Scientist: How does a small helical protein grip a surface made largely of loops, where aromatic rings, exposed backbone and charged side chains lie close together? That is the problem this site on the CENP-V/GFA domain-containing protein from Rhodobium poses for a 71-residue minibinder.

The target sequence is: MADEVFCEGGCHCGNVRYRMLKKPLIVHACHCHQCQCISGSAFVMNALVEADAVELTSGTVSSFHFPGTCHTAFFCPDCATHVWSTYTGGRLSACRFVRVGTLDDPDLAPPDVHIFTSSKQAWVPIPEGVPQFPEFYRHKDVWSAESLARMEPYWQRARAGGTA

The starting binder is: MSSRRMSRIERAAARIIEENGYNRENLSFFVSSILDEGDPEALEAVRRVAKAALSPEDFEDFERRVLRQYR

Here is the predicted structure of the unmutated complex.
């Protein structure tokens, strides 16, 4: 139901406001070189949700596609806060990658996994018991049964749309 | 149909490499997506396209860093 809300967030200046309608499918801490570069940080935290589970409630977002990648950033045009991303070229294209740091309460979305740790800055510890992957992972091996079920309709639609 | 799906996978892999060169993160996301569909031939199809399209050095890195983790 569009009436249910998991949490809210927005940009630094207050122009962009959004709400996440569902709890994250999974939360990534991504250590890839691109994430380090574009954020200016050791890693990026993304909460993944279905494409239609993020609603803009105030303001507008602009977008920028990073050349040489599948990555498009969505950001506040007034203060440049990067609020979410999309990625093309696979099953994750049905998701929005919401920047955890733009949630009103980022503690709602602690990382479930660390990915691309082959590029992790050496000083960053990863807590014991949190799965980590040098690159990426198989969704079936990592996502909960609930999260897999949530995405199945979106994946079915993508397959149908890709047939000739 | 497996033949039609396999052709789509090959074209997608080729396009990613053509448009982006060797971008390990992009290819990792793509490989993960096709492996979740449970088609063991899909990984080999991507491997063939990558071997043909990447330099030997880039292909060796792709094989070692990306493909090996799924074996």

Colleague: Every structure and binding effect here is computed, not measured. Each round makes swaps in the binder and is compared with the parent sequence, the best design so far.

Scientist: Take R8F/D36V/Q69N. Binder Arg8 grazes target Gly162, Asp36 lies against target Arg91 and hydrogen-bonds with His139 and Lys140, and Gln69 touches target Glu135. Does this variant hold on any differently?

Colleague: Yes, it is predicted to lose hold. No reliable bound structure emerges. Valine cannot make aspartate's side-chain hydrogen bonds, which may matter, but any of the swaps could be responsible.

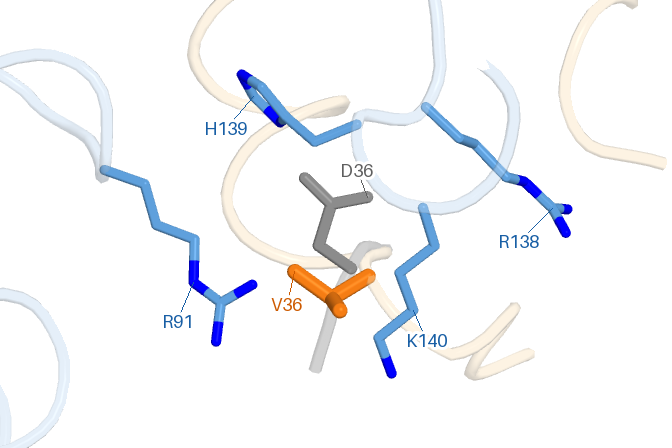
D36V laid onto the parent's pose near target Arg91 and His139, with the old side chain gray, the new one orange and target residues blue. In every panel, a dashed line is a polar contact in that particular model; the description keeps to bonds found in a majority of the models.

Scientist: In S32A/A42L, Ser32 touches target Phe136 and hydrogen-bonds to the Tyr137 backbone, while Ala42 has no lasting contact. Does this improve binding, or is it a liability?

Colleague: It improves predicted binding and becomes the parent sequence. Ala32 keeps the Phe136 contact without the hydrogen bond, Leu42 stays off the target, and binder Asp36 and Glu37 gain salt bridges to target Arg91. Both new residues favor helices and may steady the binder, though neither is tested alone.

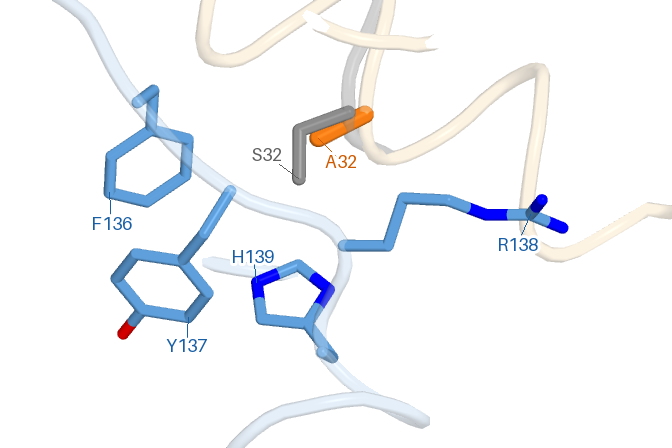
S32A beside target Phe136 and Tyr137.

Scientist: Binder Phe29 nestles among target Tyr87, Leu92, Phe116 and Phe136, and Phe30 brushes Gly89. True or false: F29V/F30T changes binding very little.

Colleague: False; predicted binding deteriorates, and the model cannot place the binder with confidence. Short, branched side chains probably leave that hydrophobic patch unfilled, and they also suit a helix poorly.

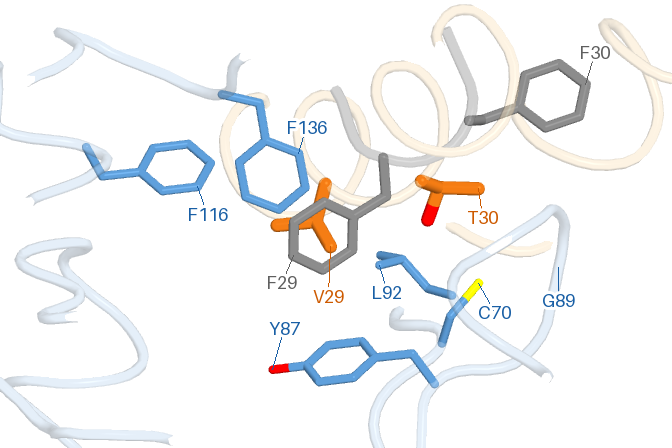
F29V/F30T with target Tyr87, Leu92, Phe116 and Phe136.

Scientist: Ala45, in the binder's third helix, makes no steady contact. Is A45L expected to increase affinity?

Colleague: No; a decrease is expected. Leu45 also stays clear of the target, while the salt bridge from binder Glu37 to target Arg91 disappears. Extra bulk might disturb the binder's own packing, but the contacts don't settle it.

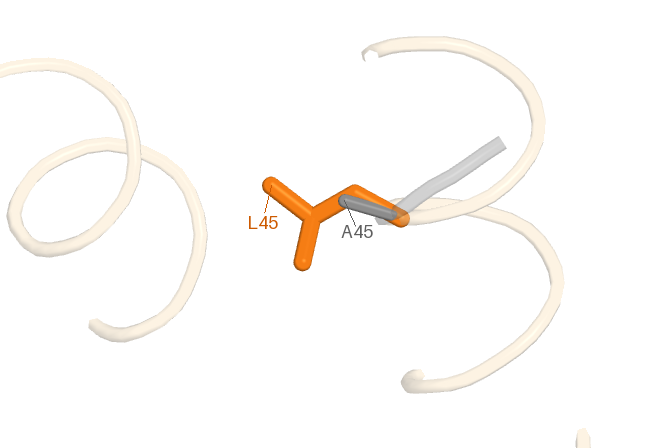
A45L, with the old binder laid onto the new pose and no target residue close enough to draw.

Scientist: Were the binder to carry F29Q/F30D/Q69E, how would it fare? Phe29 fills the aromatic patch, Phe30 skims target Gly89, and Gln69 touches target Glu135 and hydrogen-bonds to the Phe136 backbone.

Colleague: Likely far worse than the parent, with no dependable predicted pose. Polar groups replace rings that would shed water on binding, and Glu69 would bring negative charge toward target Glu135. Either could contribute.

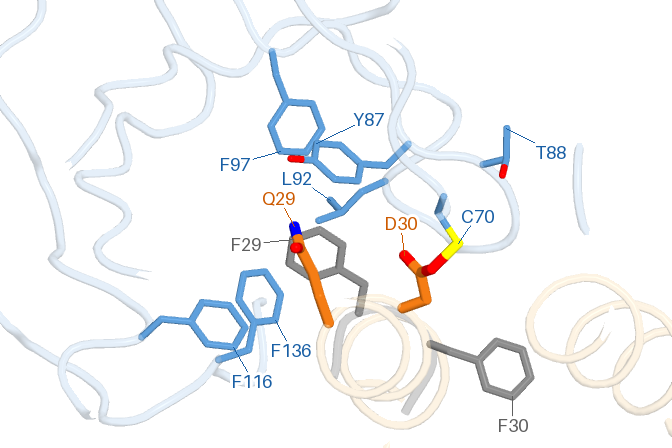
F29Q/F30D with target Cys70, Tyr87, Leu92 and Phe116.

Scientist: Binder Glu37 forms salt bridges with target Arg91 and Arg159. Binder Arg65 forms one with Glu135 and hydrogen-bonds to Ser118. With E37L/R65T, does the grip change?

Colleague: Yes, the prediction is a much weaker grip, without a trustworthy complex. Both swaps remove a charge that complements the target, so lost ion pairing is a plausible cause.

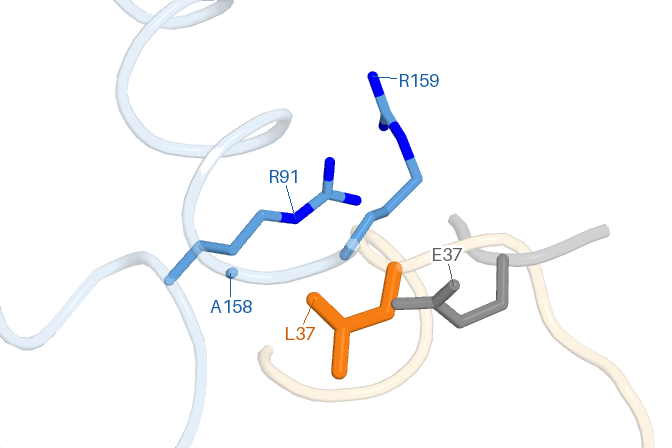
E37L near target Arg91 and Arg159.

Scientist: Ser33 sits against target Gly90 and Arg91, hydrogen-bonding to the latter's backbone. Is S33E a help or a liability?

Colleague: A predicted liability. Glu33 touches the same residues but loses the hydrogen bond. An acid beside arginine sounds attractive, yet no salt bridge forms, perhaps because the helix passes too close to this loop for a long side chain.

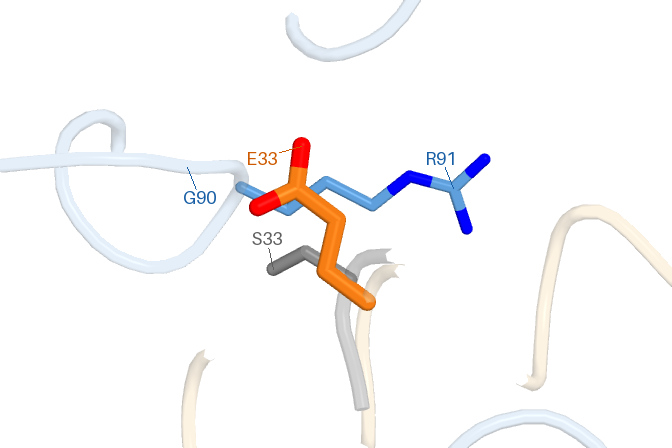
S33E beside target Gly90 and Arg91.

Scientist: Next is I16M/S33G/Q69L. Ile16 has no regular contact, Ser33 meets target Gly90 and Arg91, and Gln69 meets Glu135 and Phe136. True or false: binding hardly changes.

Colleague: False; computed binding improves, and all three swaps carry forward. Met16 lightly touches target Gly68 and Cys70, Gly33 makes a backbone-to-backbone hydrogen bond with Arg91, and Leu69 rests on Tyr137 and Arg138. Binder Glu25 also gains a hydrogen bond to the target His33 backbone. Glycine may let the helix settle closer, though the credit cannot be divided from this round.

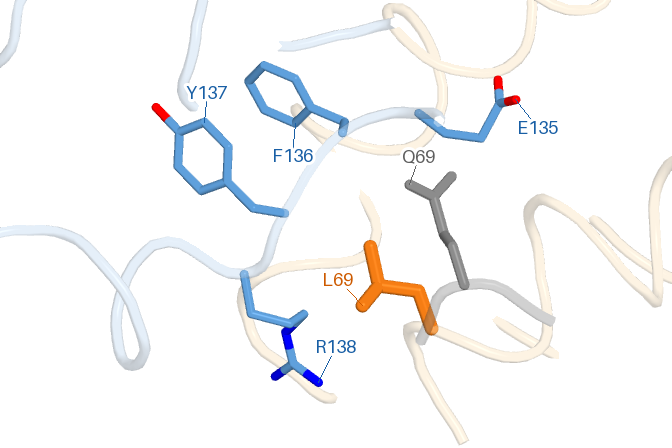
Q69L alongside target Glu135, Phe136, Tyr137 and Arg138.

Scientist: Binder Ile34 only just reaches target Gly90. Should we expect I34Y to raise affinity?

Colleague: Yes, a large increase is expected, and this is the new parent sequence. Tyr34 lies against target Gly89, Gly90 and Ala164, while binder Glu37 gains packing against Arg91 and Arg159. Glycines leave their backbone exposed, and a broad, flat ring probably covers it better than isoleucine can.

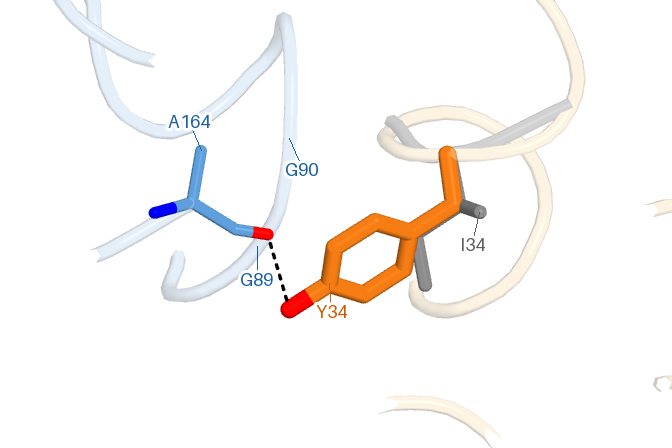
I34Y with target Gly89, Gly90 and Ala164.

Scientist: Gly33 has just its backbone hydrogen bond with target Arg91. How would the binder fare with G33S?

Colleague: Far worse, by prediction. Ser33 keeps that bond, adds one to the target Gly89 backbone and touches Gly90 and Leu92, so the contacts don't explain the drop. Crowding or the cost of burying a hydroxyl might. This single swap does show that glycine is favored over serine in the present parent.

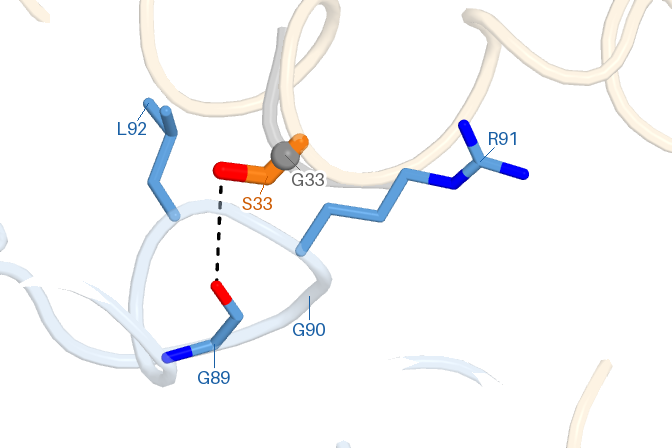
G33S beside target Gly89, Gly90, Arg91 and Leu92.

Scientist: Binder Glu19 brushes target Gly68. Asp36 now has salt bridges with target Arg91 and Arg138 and hydrogen bonds with His139. Does E19K/D36R hold on any differently?

Colleague: Yes, it is predicted to lose much of its hold, and no convincing pose remains. Arg36 would put positive charge between target arginines, a likely source of repulsion, although Lys19 may contribute.

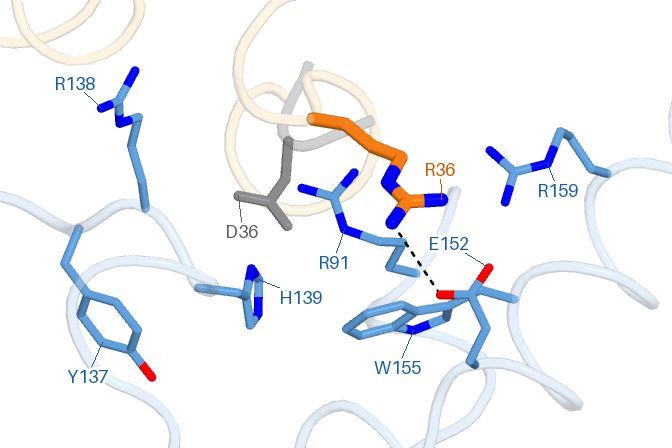
D36R among target Arg91, Arg138 and His139.

Scientist: In N26H/D36E, Asn26 hydrogen-bonds to the target Gly68 backbone and touches Thr69, and Asp36 pairs with those same arginines. Improvement or liability?

Colleague: A liability in the model. His26 keeps the Thr69 contact but loses the hydrogen bond. Glu36 still touches target Arg91, Arg138 and His139, but without the salt bridges. That suggests side-chain length matters along with charge, though the swaps' effects aren't separated.

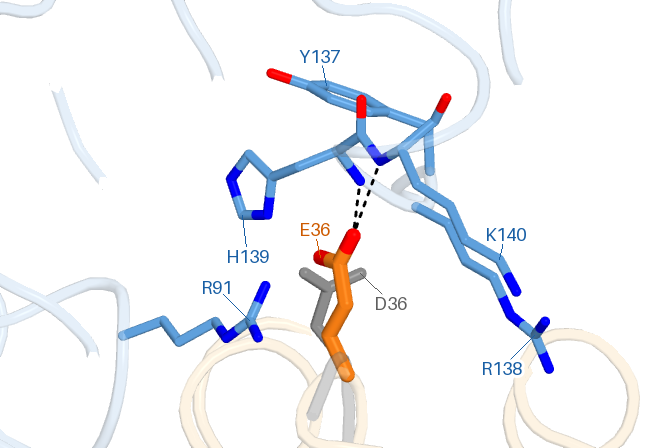
D36E with target Arg91, Arg138, His139 and Lys140.

Scientist: Binder Glu25 touches target Cys32, His33 and Phe116 and hydrogen-bonds with His33 and Gln34. Gly33 bonds to target Arg91, and Leu35 grazes Arg138. True or false: E25K/G33S/L35P makes little difference.

Colleague: False; predicted binding deteriorates sharply, and the pose shifts. Lys25 trades its hydrogen bonds for one to target Tyr87, Ser33 touches Gly90 without the Arg91 bond, and Pro35 meets Arg159. Proline could distort this central helix, but G33S alone is already costly, so the others' share is uncertain.

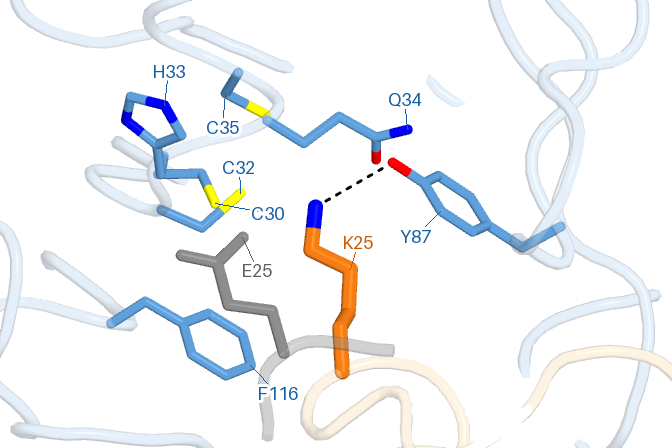
E25K near target Cys32, His33, Gln34 and Tyr87.

Scientist: Is E19Q/Y34L/L69D expected to increase affinity? Glu19 skims target Gly68, Tyr34 covers Gly89, Gly90 and Ala164, and Leu69 leans on Tyr137 and Arg138.

Colleague: No; a decrease is expected, and the binder moves. Gln19 has no steady partner, Leu34 merely grazes target Arg91, and Asp69 touches Arg138 and bonds to it through its backbone, but leaves Tyr137. Losing the ring at 34 is a likely contributor, given the effect of I34Y.

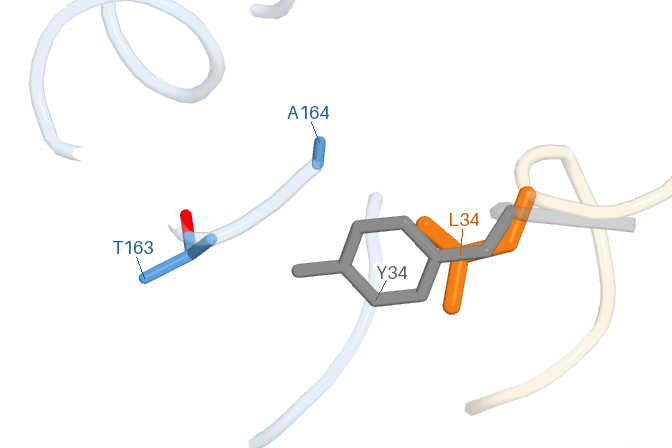
Y34L near target Thr163 and Ala164, with the old binder laid onto the new pose.

Scientist: Binder Arg5 brushes target Arg159 and Ala164, Asn20 hydrogen-bonds to the Gly68 backbone, and Phe29 presses against Tyr87 and Phe116. How would R5K/N20V/F29A fare?

Colleague: Likely far worse than the parent; the prediction finds no secure placement. Lysine preserves the charge, whereas valine removes a hydrogen-bonding amide and alanine removes the ring, making those the likelier causes.

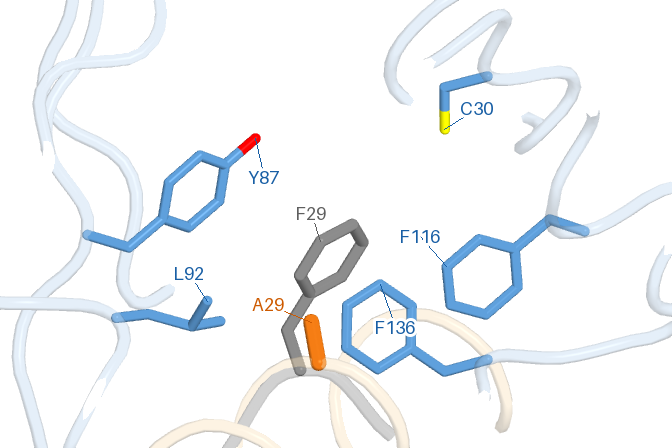
F29A facing target Tyr87, Leu92, Phe116 and Phe136.

Scientist: Now E19L/F29G/L69Q. Again Glu19 grazes target Gly68, Phe29 meets Tyr87 and Phe116, and Leu69 meets Tyr137 and Arg138. Does the hold change?

Colleague: Yes, the modelled hold is much poorer. Leu19 still only grazes Gly68, Gly29 makes faint contact with target Leu92 and Phe116, and Gln69 skims the stretch from Glu135 to Arg138. Snug packing gives way to glancing contact at 29 and 69, which probably accounts for the loss.

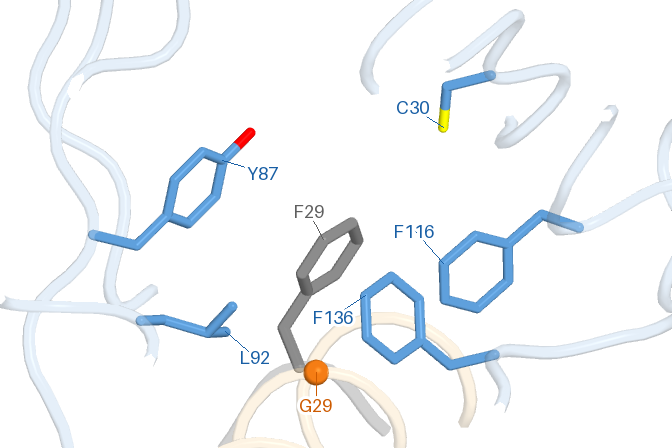
F29G facing target Tyr87, Leu92, Phe116 and Phe136.

Scientist: Arg5 has only its light contact with target Arg159 and Ala164. Does R5Q help binding or hurt it?

Colleague: Neither; it is predicted to be about neutral, so the parent sequence stays. Gln5 brushes target Gly161 instead. This position at the rim seems to contribute little with either side chain.

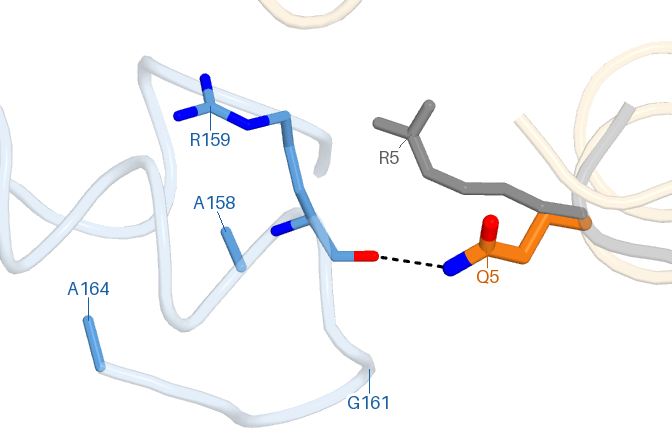
R5Q near target Arg159, Gly161 and Ala164.

Scientist: Consider R5W/M16H/N26Y. Arg5 is at the rim, Met16 and Asn26 touch target Thr69, and Asn26 bonds to the Gly68 backbone. True or false: binding stays much the same.

Colleague: False; computed binding worsens. Trp5 rests on target Gly162, His16 only grazes Gly68, and Tyr26 touches Gln34 and Thr69 but loses the hydrogen bond. As with His26, a ring may fit this loop less well than a small amide, though other swaps accompany both.

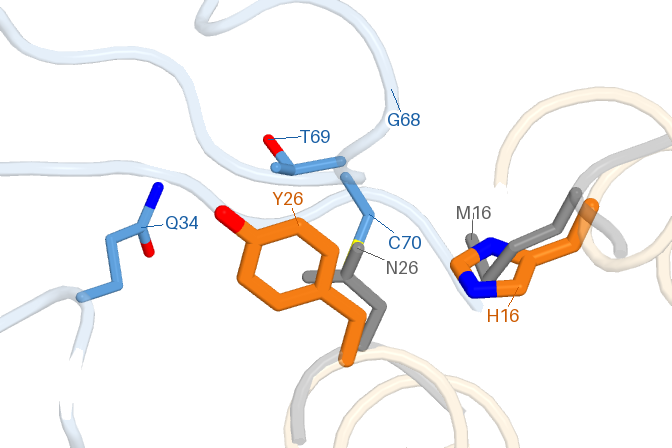
N26Y/M16H beside target Gln34, Gly68, Thr69 and Cys70.

Scientist: Which design comes out best overall?

Colleague: The one carrying I16M/S32A/S33G/I34Y/A42L/Q69L. It is predicted to bind far better than the start, with a confidently modelled interface.

Its sequence is: MSSRRMSRIERAAARMIEENGYNRENLSFFVAGYLDEGDPELLEAVRRVAKAALSPEDFEDFERRVLRLYR

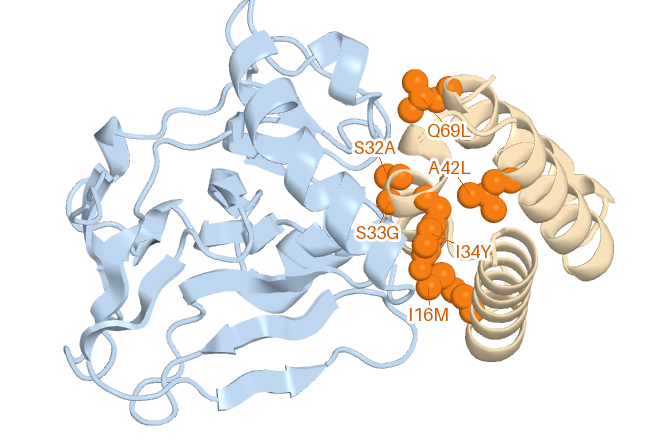
The final complex, target pale blue and binder pale orange, with side chains that differ from the start as orange spheres.

Scientist: So what does this target want from a binder?

Colleague: The predictions favor an interface carried mainly by the binder's second helix. The clearest preferences, from single swaps, are Gly33 where the helix passes target Arg91, and Tyr34 lying over target Gly89 and Gly90.

Combined swaps suggest the rest. The predictions favor a ring at binder position 29 against target Tyr87 and Phe116, a short acid at 36 between Arg91 and Arg138, and an acid at 37 near Arg159. Binder Glu25, Asn20 and Asn26 supply hydrogen bonds to exposed target backbone, while Ala32 meets target Phe136 and Leu69 meets Tyr137 and Arg138.

They disfavor serine or glutamate at 33, leucine at 45, and variants that shrink Phe29, remove or reverse those acidic charges, or put proline in the central helix. Added contacts alone are a poor guide, since several variants gain them and still lose predicted affinity.